A patch of protein built mostly from small hydrophobic side chains, prolines and glycines gives a binder little to hold. Charged partners are scarce, so recognition has to draw on nonpolar packing and on hydrogen bonds to exposed backbone. That is the problem posed by this site on ferrous ion uptake protein A from the Terrabacteria group, and the binder facing it is a nanobody. All structures and binding outcomes here are computed predictions, with nothing measured at the bench.

Target sequence: MTLDQTKPGQTFLIRSIDDPAARLAAIRFGIAEGSRASCQTVLPGGPVVVRKGKQEMALGRSLAHRITVELVEG

Starting nanobody: QVQLQESGGGLVQPGGSLRLSCAASGFTFNNVYESWVRQAPGEGREWVSSIRVDTGTKYYADSVKGRFTIARDNVKNTLYLLMDSLKSDDTAVYYCARYDFYTEGLSWGQGTQVTVSS

Predicted starting complex, target first:
């Protein structure tokens, strides 16, 4: 599934970011394959708010759609 | 550097009305997404309503549809939430948030308390 399909409260692992431009953009948020994060809030028509450790970040839907995730048990 | 300041909270009886304001200081771009998010004590943040400033498209959580109205004054750079038919379940600190599509930055205000109690 893609990161934009996650729901608030779900924890996930980043499985792959195949698009090179998306991978570069994700590095700026500290997100790479193997990263663990959680969905905090989905803003309809806007970004997906994600937490990784102590950091909270807002990912645009275009980027989130190009990031493949696997849901994990909390 | 954008700073957000909420105001207009207070104590109201059930069925009452309030208007929240969120004044933004600094430069405003057309490509922003502004939201109201609330948090009751001991709970997570709950999205309430949003507006996409460039299109004027408005979004509402099911729990507030028909009771709350989001609006924006572009001249004053101020976001509003008009709340009608308030219920005790609406008691929370209300935060405004602003997402800039260009910088991909999210900013939050300090919050304003809304209390609905008989």

Residues are numbered sequentially along each chain, without an antibody numbering scheme. The site centres on the target's L43, P44, G45, G46 and P47. At the start, the binder's Y33 in CDR1 lies along this stretch, with framework W47 against target L43 and P44, and Y59 in CDR2 against target P44 and G45. In CDR3, Y99 meets target P47 and A58, while L106 meets target V49 and A58. Framework R45 forms a salt bridge with target E56.

Every edit is made in the binder, on the best design so far, called the parent sequence.

## Candidate 1: F29S/Y59F

F29 in CDR1 has no steady target contact, while Y59 rests on target P44 and G45. In our computational screen, F29S/Y59F is predicted to weaken binding, and the parent sequence stays. No reliable pose emerges, so contacts cannot tell us whether losing the F29 ring or the Y59 hydroxyl matters.

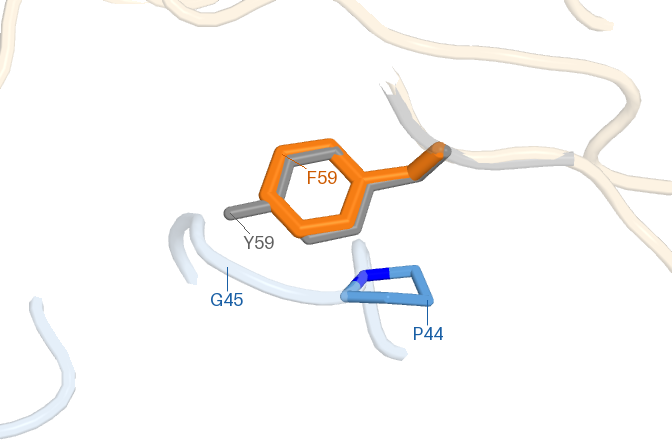
Y59F overlaid on the parent's pose, with the old side chain gray, the new one orange, and target P44 and G45 blue. Only one of the repeated predictions is pictured each time, with dashes for its possible hydrogen bonds; the text goes by what most predictions agree on, which may be fewer bonds.

## Candidate 2: Y33H/Y99W

Y33 covers target L43 through P47 and hydrogen-bonds to the P44 backbone; Y99 touches target P47 and A58. The Y33H/Y99W variant gains a great deal of predicted affinity and becomes the parent sequence.

H33 packs against target L43, G45 and G46 and hydrogen-bonds to the backbone of both P44 and G46. W99 keeps the tyrosine's contacts and adds target G60, while binder L106 picks up target L43. Histidine's two ring nitrogens plausibly suit the exposed backbone, and tryptophan's broader ring can cover more surface, but neither edit can be credited alone.

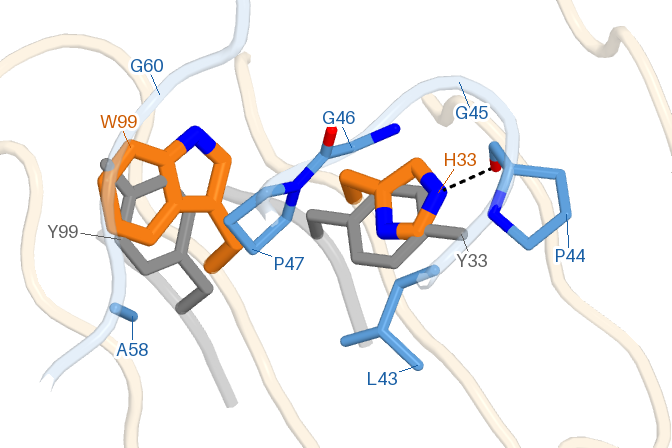
Y33H/Y99W beside target L43 through P47, A58 and G60.

## Candidate 3: V32A/H33G

V32 in CDR1 makes no lasting target contact, whereas its neighbour H33 bonds to the backbone of target P44 and G46. The modelled complex bearing V32A/H33G is likely much looser than with the parent sequence, and its pose is uncertain. Glycine has no side chain to supply those bonds, and it may also make the loop more flexible.

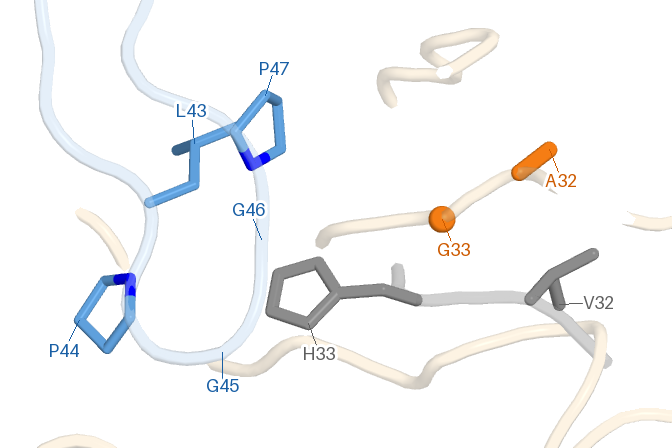
V32A/H33G beside target L43 through P47.

## Candidate 4: V32A/Y59F

This pair trims the noncontacting V32 and removes the hydroxyl from Y59, which lies on target P44 and G45. The predicted outcome is a loss of binding. F59 keeps both contacts and H33 gains target P47, but W99 loses target A58 and L106 loses target L43. A small shift across the interface may be responsible, arising from either edit.

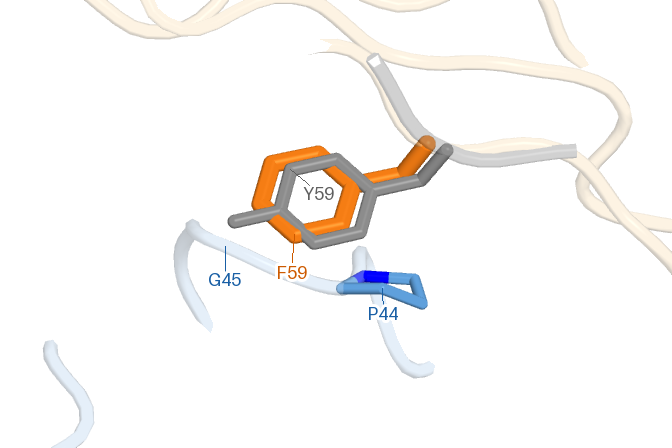
Y59F next to target P44 and G45.

## Candidate 5: F101M/L106R

In CDR3, F101 grazes target G45 and L106 sits against target L43 and A58. With F101M/L106R, computed affinity falls sharply. There is no dependable pose to inspect, though placing a charged arginine against nonpolar side chains is a plausible cost.

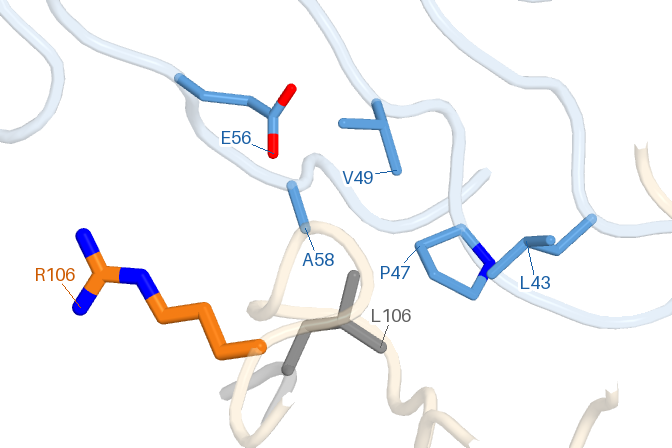
L106R overlaid on the parent's pose, near target L43, P47, V49, E56 and A58.

## Candidate 6: H33L/W99Y

H33 bonds to the target backbone, and W99 spans target P47, A58 and G60. Our screen predicts that H33L/W99Y greatly weakens binding. L33 only brushes target L43 through G46, and Y99 retains just target P47. Leucine's side chain cannot hydrogen-bond and tyrosine covers less area than tryptophan, so both edits may contribute.

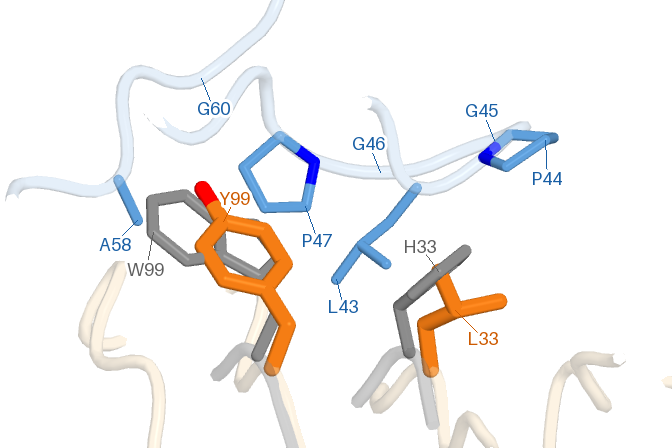
H33L/W99Y with target L43 through P47, A58 and G60.

## Candidate 7: F29S/G105R

Neither F29 in CDR1 nor G105 in CDR3 touches the target consistently. The F29S/G105R variant gains predicted affinity and becomes the parent sequence, keeping H33 and W99.

S29 and R105 make no steady target contacts either, so the interface does not explain the gain. An effect on loop shape or overall charge is possible, and the two edits' shares are unknown.

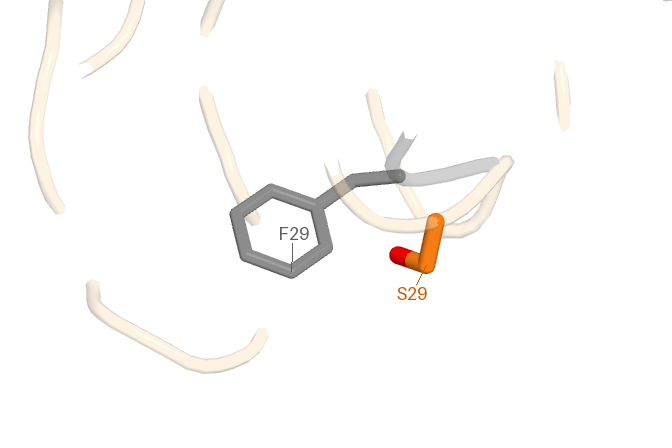
F29S, with no target residue close enough to draw.

## Candidate 8: H33A/R52Y

H33 packs on target L43, G45 and G46, while R52 in CDR2 skims target G45. The modelled complex bearing H33A/R52Y is likely far looser than with the parent sequence. Y52 settles on target G45, but A33 makes no steady contact and Y59 leaves target P44 and G45. The added ring apparently cannot replace histidine's packing and hydrogen bonds.

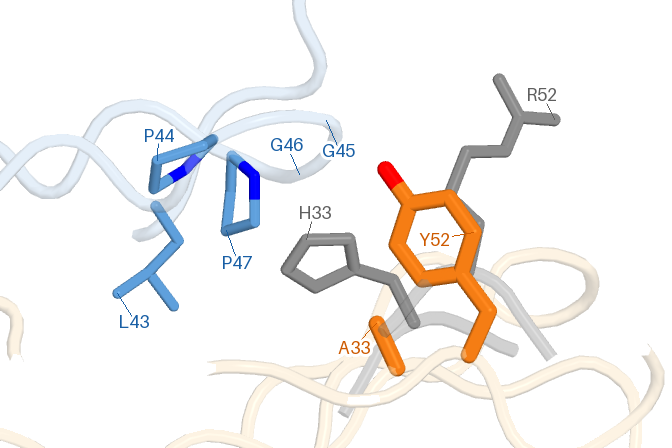
H33A/R52Y alongside target L43 through P47.

## Candidate 9: H33L/W99F

These edits replace H33, bonded to target P44 and G46, and W99, lying over target P47, A58 and G60. The computed outcome is a large loss of binding. F99 holds target P47 and A58 but misses G60, L33 makes only glancing contact, and binder Y59 loses its packing. As in candidate 6, hydrophobicity at position 33 seems a poor substitute for backbone recognition, though both candidates also shrink residue 99.

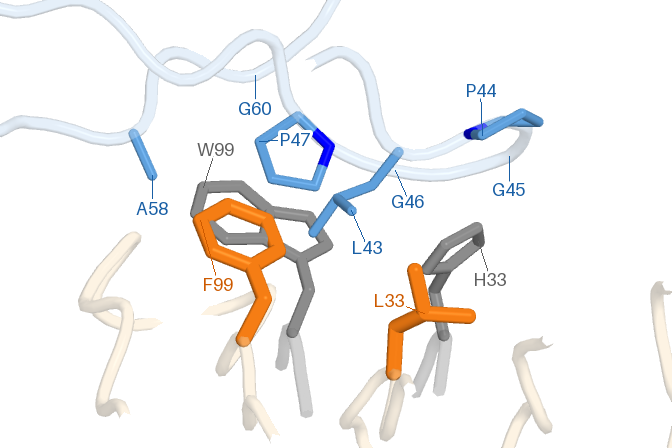
H33L/W99F beside target L43 through P47, A58 and G60.

## Candidate 10: H33N/Y59H

H33 and Y59 both meet the turn around target P44 and G45. With H33N/Y59H, predicted affinity falls. N33 hydrogen-bonds to the backbone of those two residues, but H59 has no steady contact and W47 loses target L43. The loss is milder than in the other candidates that replace H33 so far, perhaps because asparagine preserves both backbone bonding and some packing.

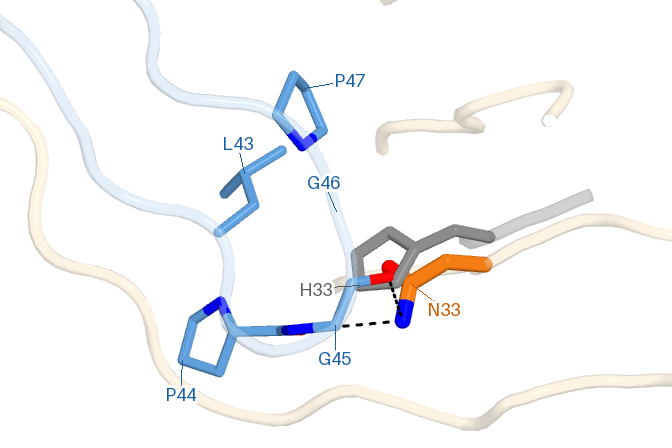
H33N next to target L43 through P47.

## Candidate 11: R52G/L106Y

R52 lightly touches target G45, and L106 rests on target L43 and A58. In the screen, R52G/L106Y is predicted to weaken binding severely. The binder cannot be placed with confidence, which leaves the cause open: glycine may loosen CDR2, or tyrosine may fit poorly in leucine's place.

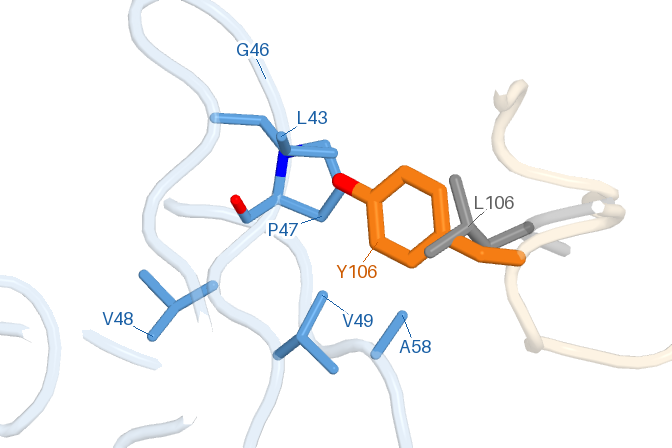
L106Y overlaid on the parent's pose, near target L43, G46 through V49, and A58.

## Candidate 12: H33L/S50K

H33 bonds to target P44 and G46, while S50 in CDR2 just reaches target P44. The H33L/S50K variant loses much of its predicted affinity. K50 packs on target P44 and bonds to its backbone, but L33 packs only on target G45. Y59 loses its contacts and W47 loses target L43, suggesting that the new bond comes at the expense of the surrounding fit.

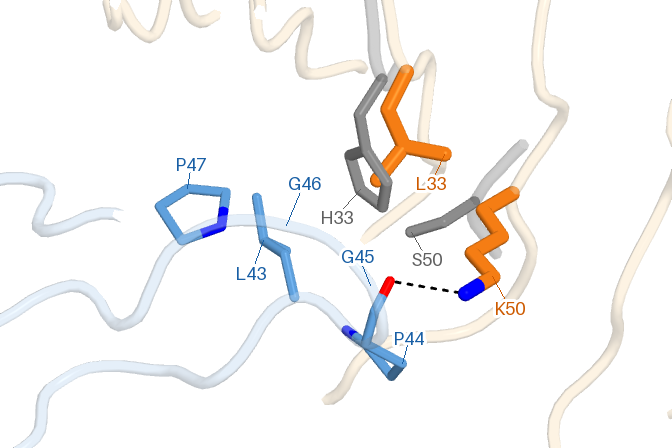
H33L/S50K with target L43 through P47.

## Candidate 13: S50G/L106F

S50 scarcely meets target P44, and L106 contacts target L43 and A58. The modelled complex bearing S50G/L106F is likely much looser than with the parent sequence.

G50 has no steady contact, F106 adds target P47 and V49, and binder W108 gains a hydrogen bond to target E56. However, H33 trades its backbone bonds to target P44 and G46 for bonding to G45. Broader packing may be worth little if the histidine shifts out of place.

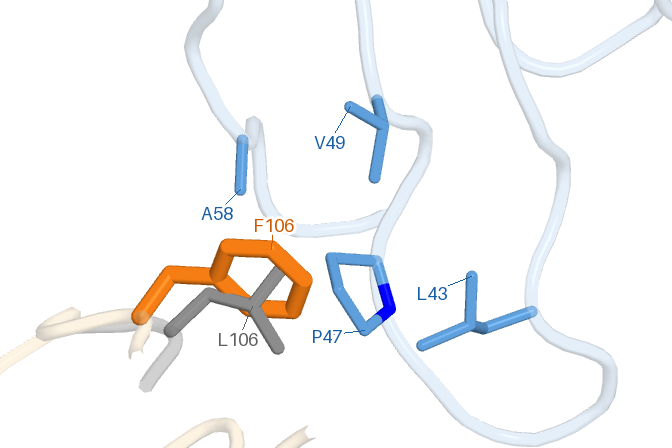
L106F among target L43, P47, V49 and A58.

## Candidate 14: Y59W/L106Y

Both edits enlarge contact residues: Y59 on target P44 and G45, and L106 on target L43 and A58. The predicted outcome is a steep loss of binding. W59 keeps the same partners and Y106 adds target P47 and V49, while H33 loses target L43. Crowding is possible, but these contact changes hardly explain so large a loss.

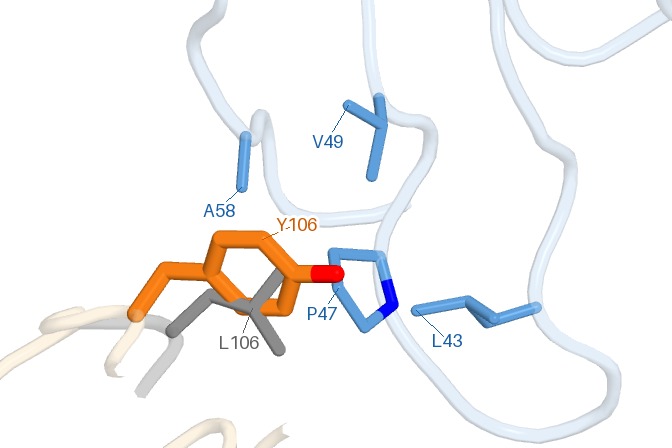
L106Y among target L43, P47, V49 and A58.

## Candidate 15: S50R/W99L

S50 sits at the edge of target P44, and W99 covers target P47, A58 and G60. With S50R/W99L, expected affinity falls a long way, and no trustworthy pose results. Leucine lacks tryptophan's broad, flat face, and arginine may be too long for the space around serine.

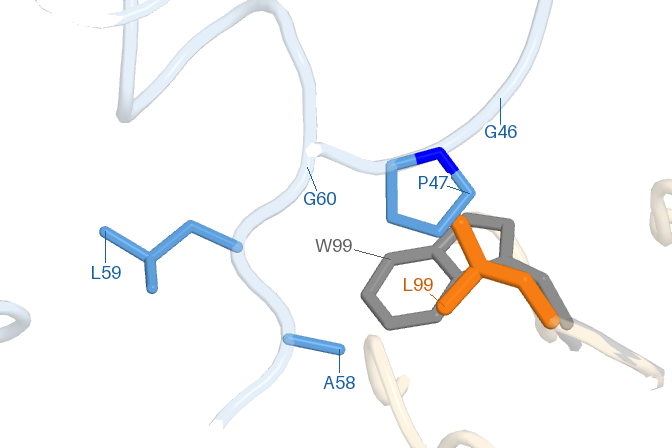
W99L overlaid on the parent's pose, near target G46, P47 and A58 through G60.

## Candidate 16: H33Q/S35W

In CDR1, H33 and S35 both touch target L43, and H33 also bonds to target P44 and G46. Our screen predicts much weaker binding for H33Q/S35W. Q33 keeps only the bond to target P44. W35 reaches target L43 and V49, while L106 loses target L43 and gains M57. The bulky tryptophan may displace its neighbours, and glutamine seems to do only part of histidine's job.

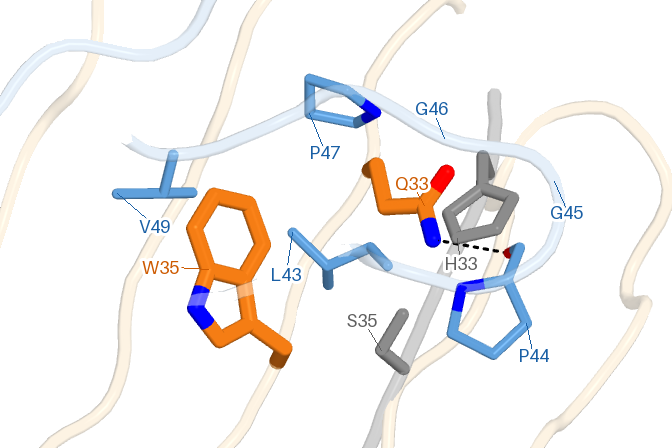
H33Q/S35W beside target L43 through P47 and V49.

## Candidate 17: S50R/L106F

S50 makes marginal contact with target P44, and L106 lies against target L43 and A58. The S50R/L106F variant loses predicted affinity heavily. R50 packs on target P44 and bonds to its backbone, and F106 adds target P47 and V49. Meanwhile H33 loses both backbone bonds and its contact with target L43. Arginine may compete for the backbone, although the same bonds vanish in candidate 13, which casts suspicion on the shared L106F.

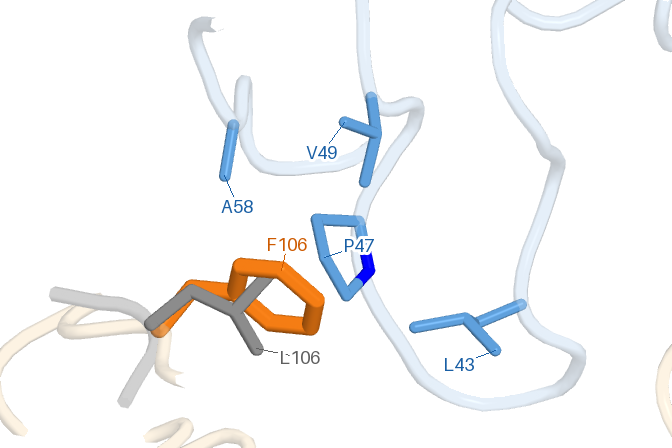
L106F next to target L43, P47, V49 and A58.

## Candidate 18: S35R/F101R

S35 packs against target L43, and F101 brushes target G45. The complex bearing S35R/F101R is predicted to be far looser than with the parent sequence. Its geometry is unresolved, but neither target residue offers a negative charge, so burying arginines there is probably costly.

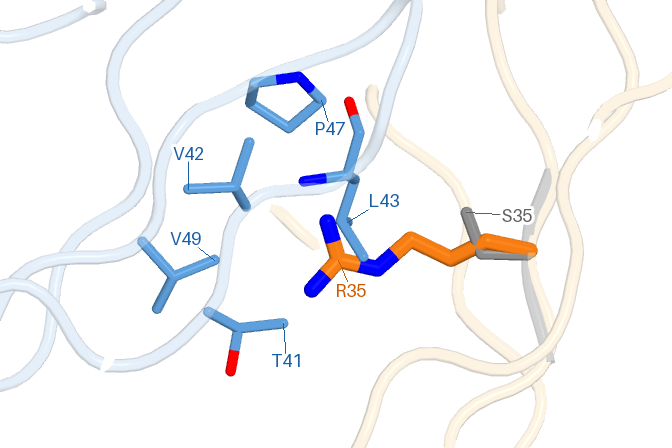
S35R overlaid on the parent's pose, near target T41, V42, L43, P47 and V49.

## Candidate 19: S35R/S50L

Larger side chains replace S35, against target L43, and S50, just touching target P44. The computed outcome is a major loss of binding, so the parent sequence stays. Without a credible pose the reason is uncertain, but these serines may occupy spaces too tight for the replacements.

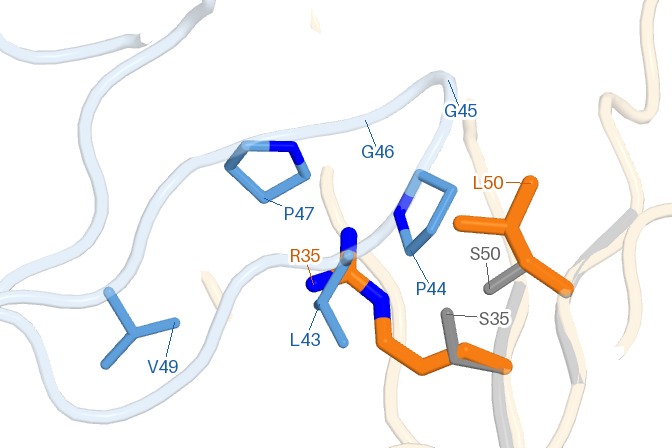
S35R/S50L overlaid on the parent's pose, near target L43 through P47 and V49.

## The resulting design

The best design is candidate 7, carrying F29S/Y33H/Y99W/G105R. It is predicted to bind far better than the starting nanobody, with moderate confidence in the modelled interface.

Final nanobody: QVQLQESGGGLVQPGGSLRLSCAASGFTSNNVHESWVRQAPGEGREWVSSIRVDTGTKYYADSVKGRFTIARDNVKNTLYLLMDSLKSDDTAVYYCARWDFYTERLSWGQGTQVTVSS

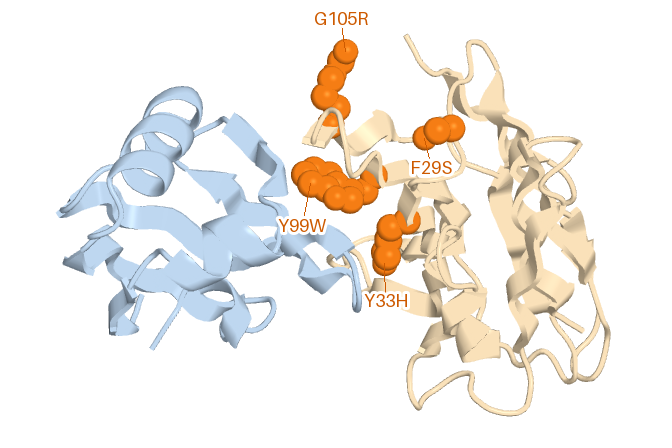
The whole final complex, with the target pale blue, the binder pale orange, and the side chains of F29S/Y33H/Y99W/G105R as orange spheres.

## What this target wants

The predictions favor a compact polar contact surrounded by nonpolar packing. At binder position 33, that means histidine, which bonds to the backbone of target P44 and G46 while packing along the turn. At position 99 they favor tryptophan's broad ring over target P47, A58 and G60, and at 106 a leucine against target L43 and A58. Binder W47 and Y59 supply aromatic surfaces around target P44, and binder R45 pairs with target E56. S29 and R105 are favored together, for reasons the contacts do not reveal.

The predictions argue for keeping the small serines at binder positions 35 and 50, and against replacing H33, shrinking W99, or putting an aromatic or charged side chain at 106. Because the edits come in pairs, these single-position preferences remain inferences. Above all, they disfavor extra contacts that come at the cost of the existing backbone hydrogen bonds and the packing around them.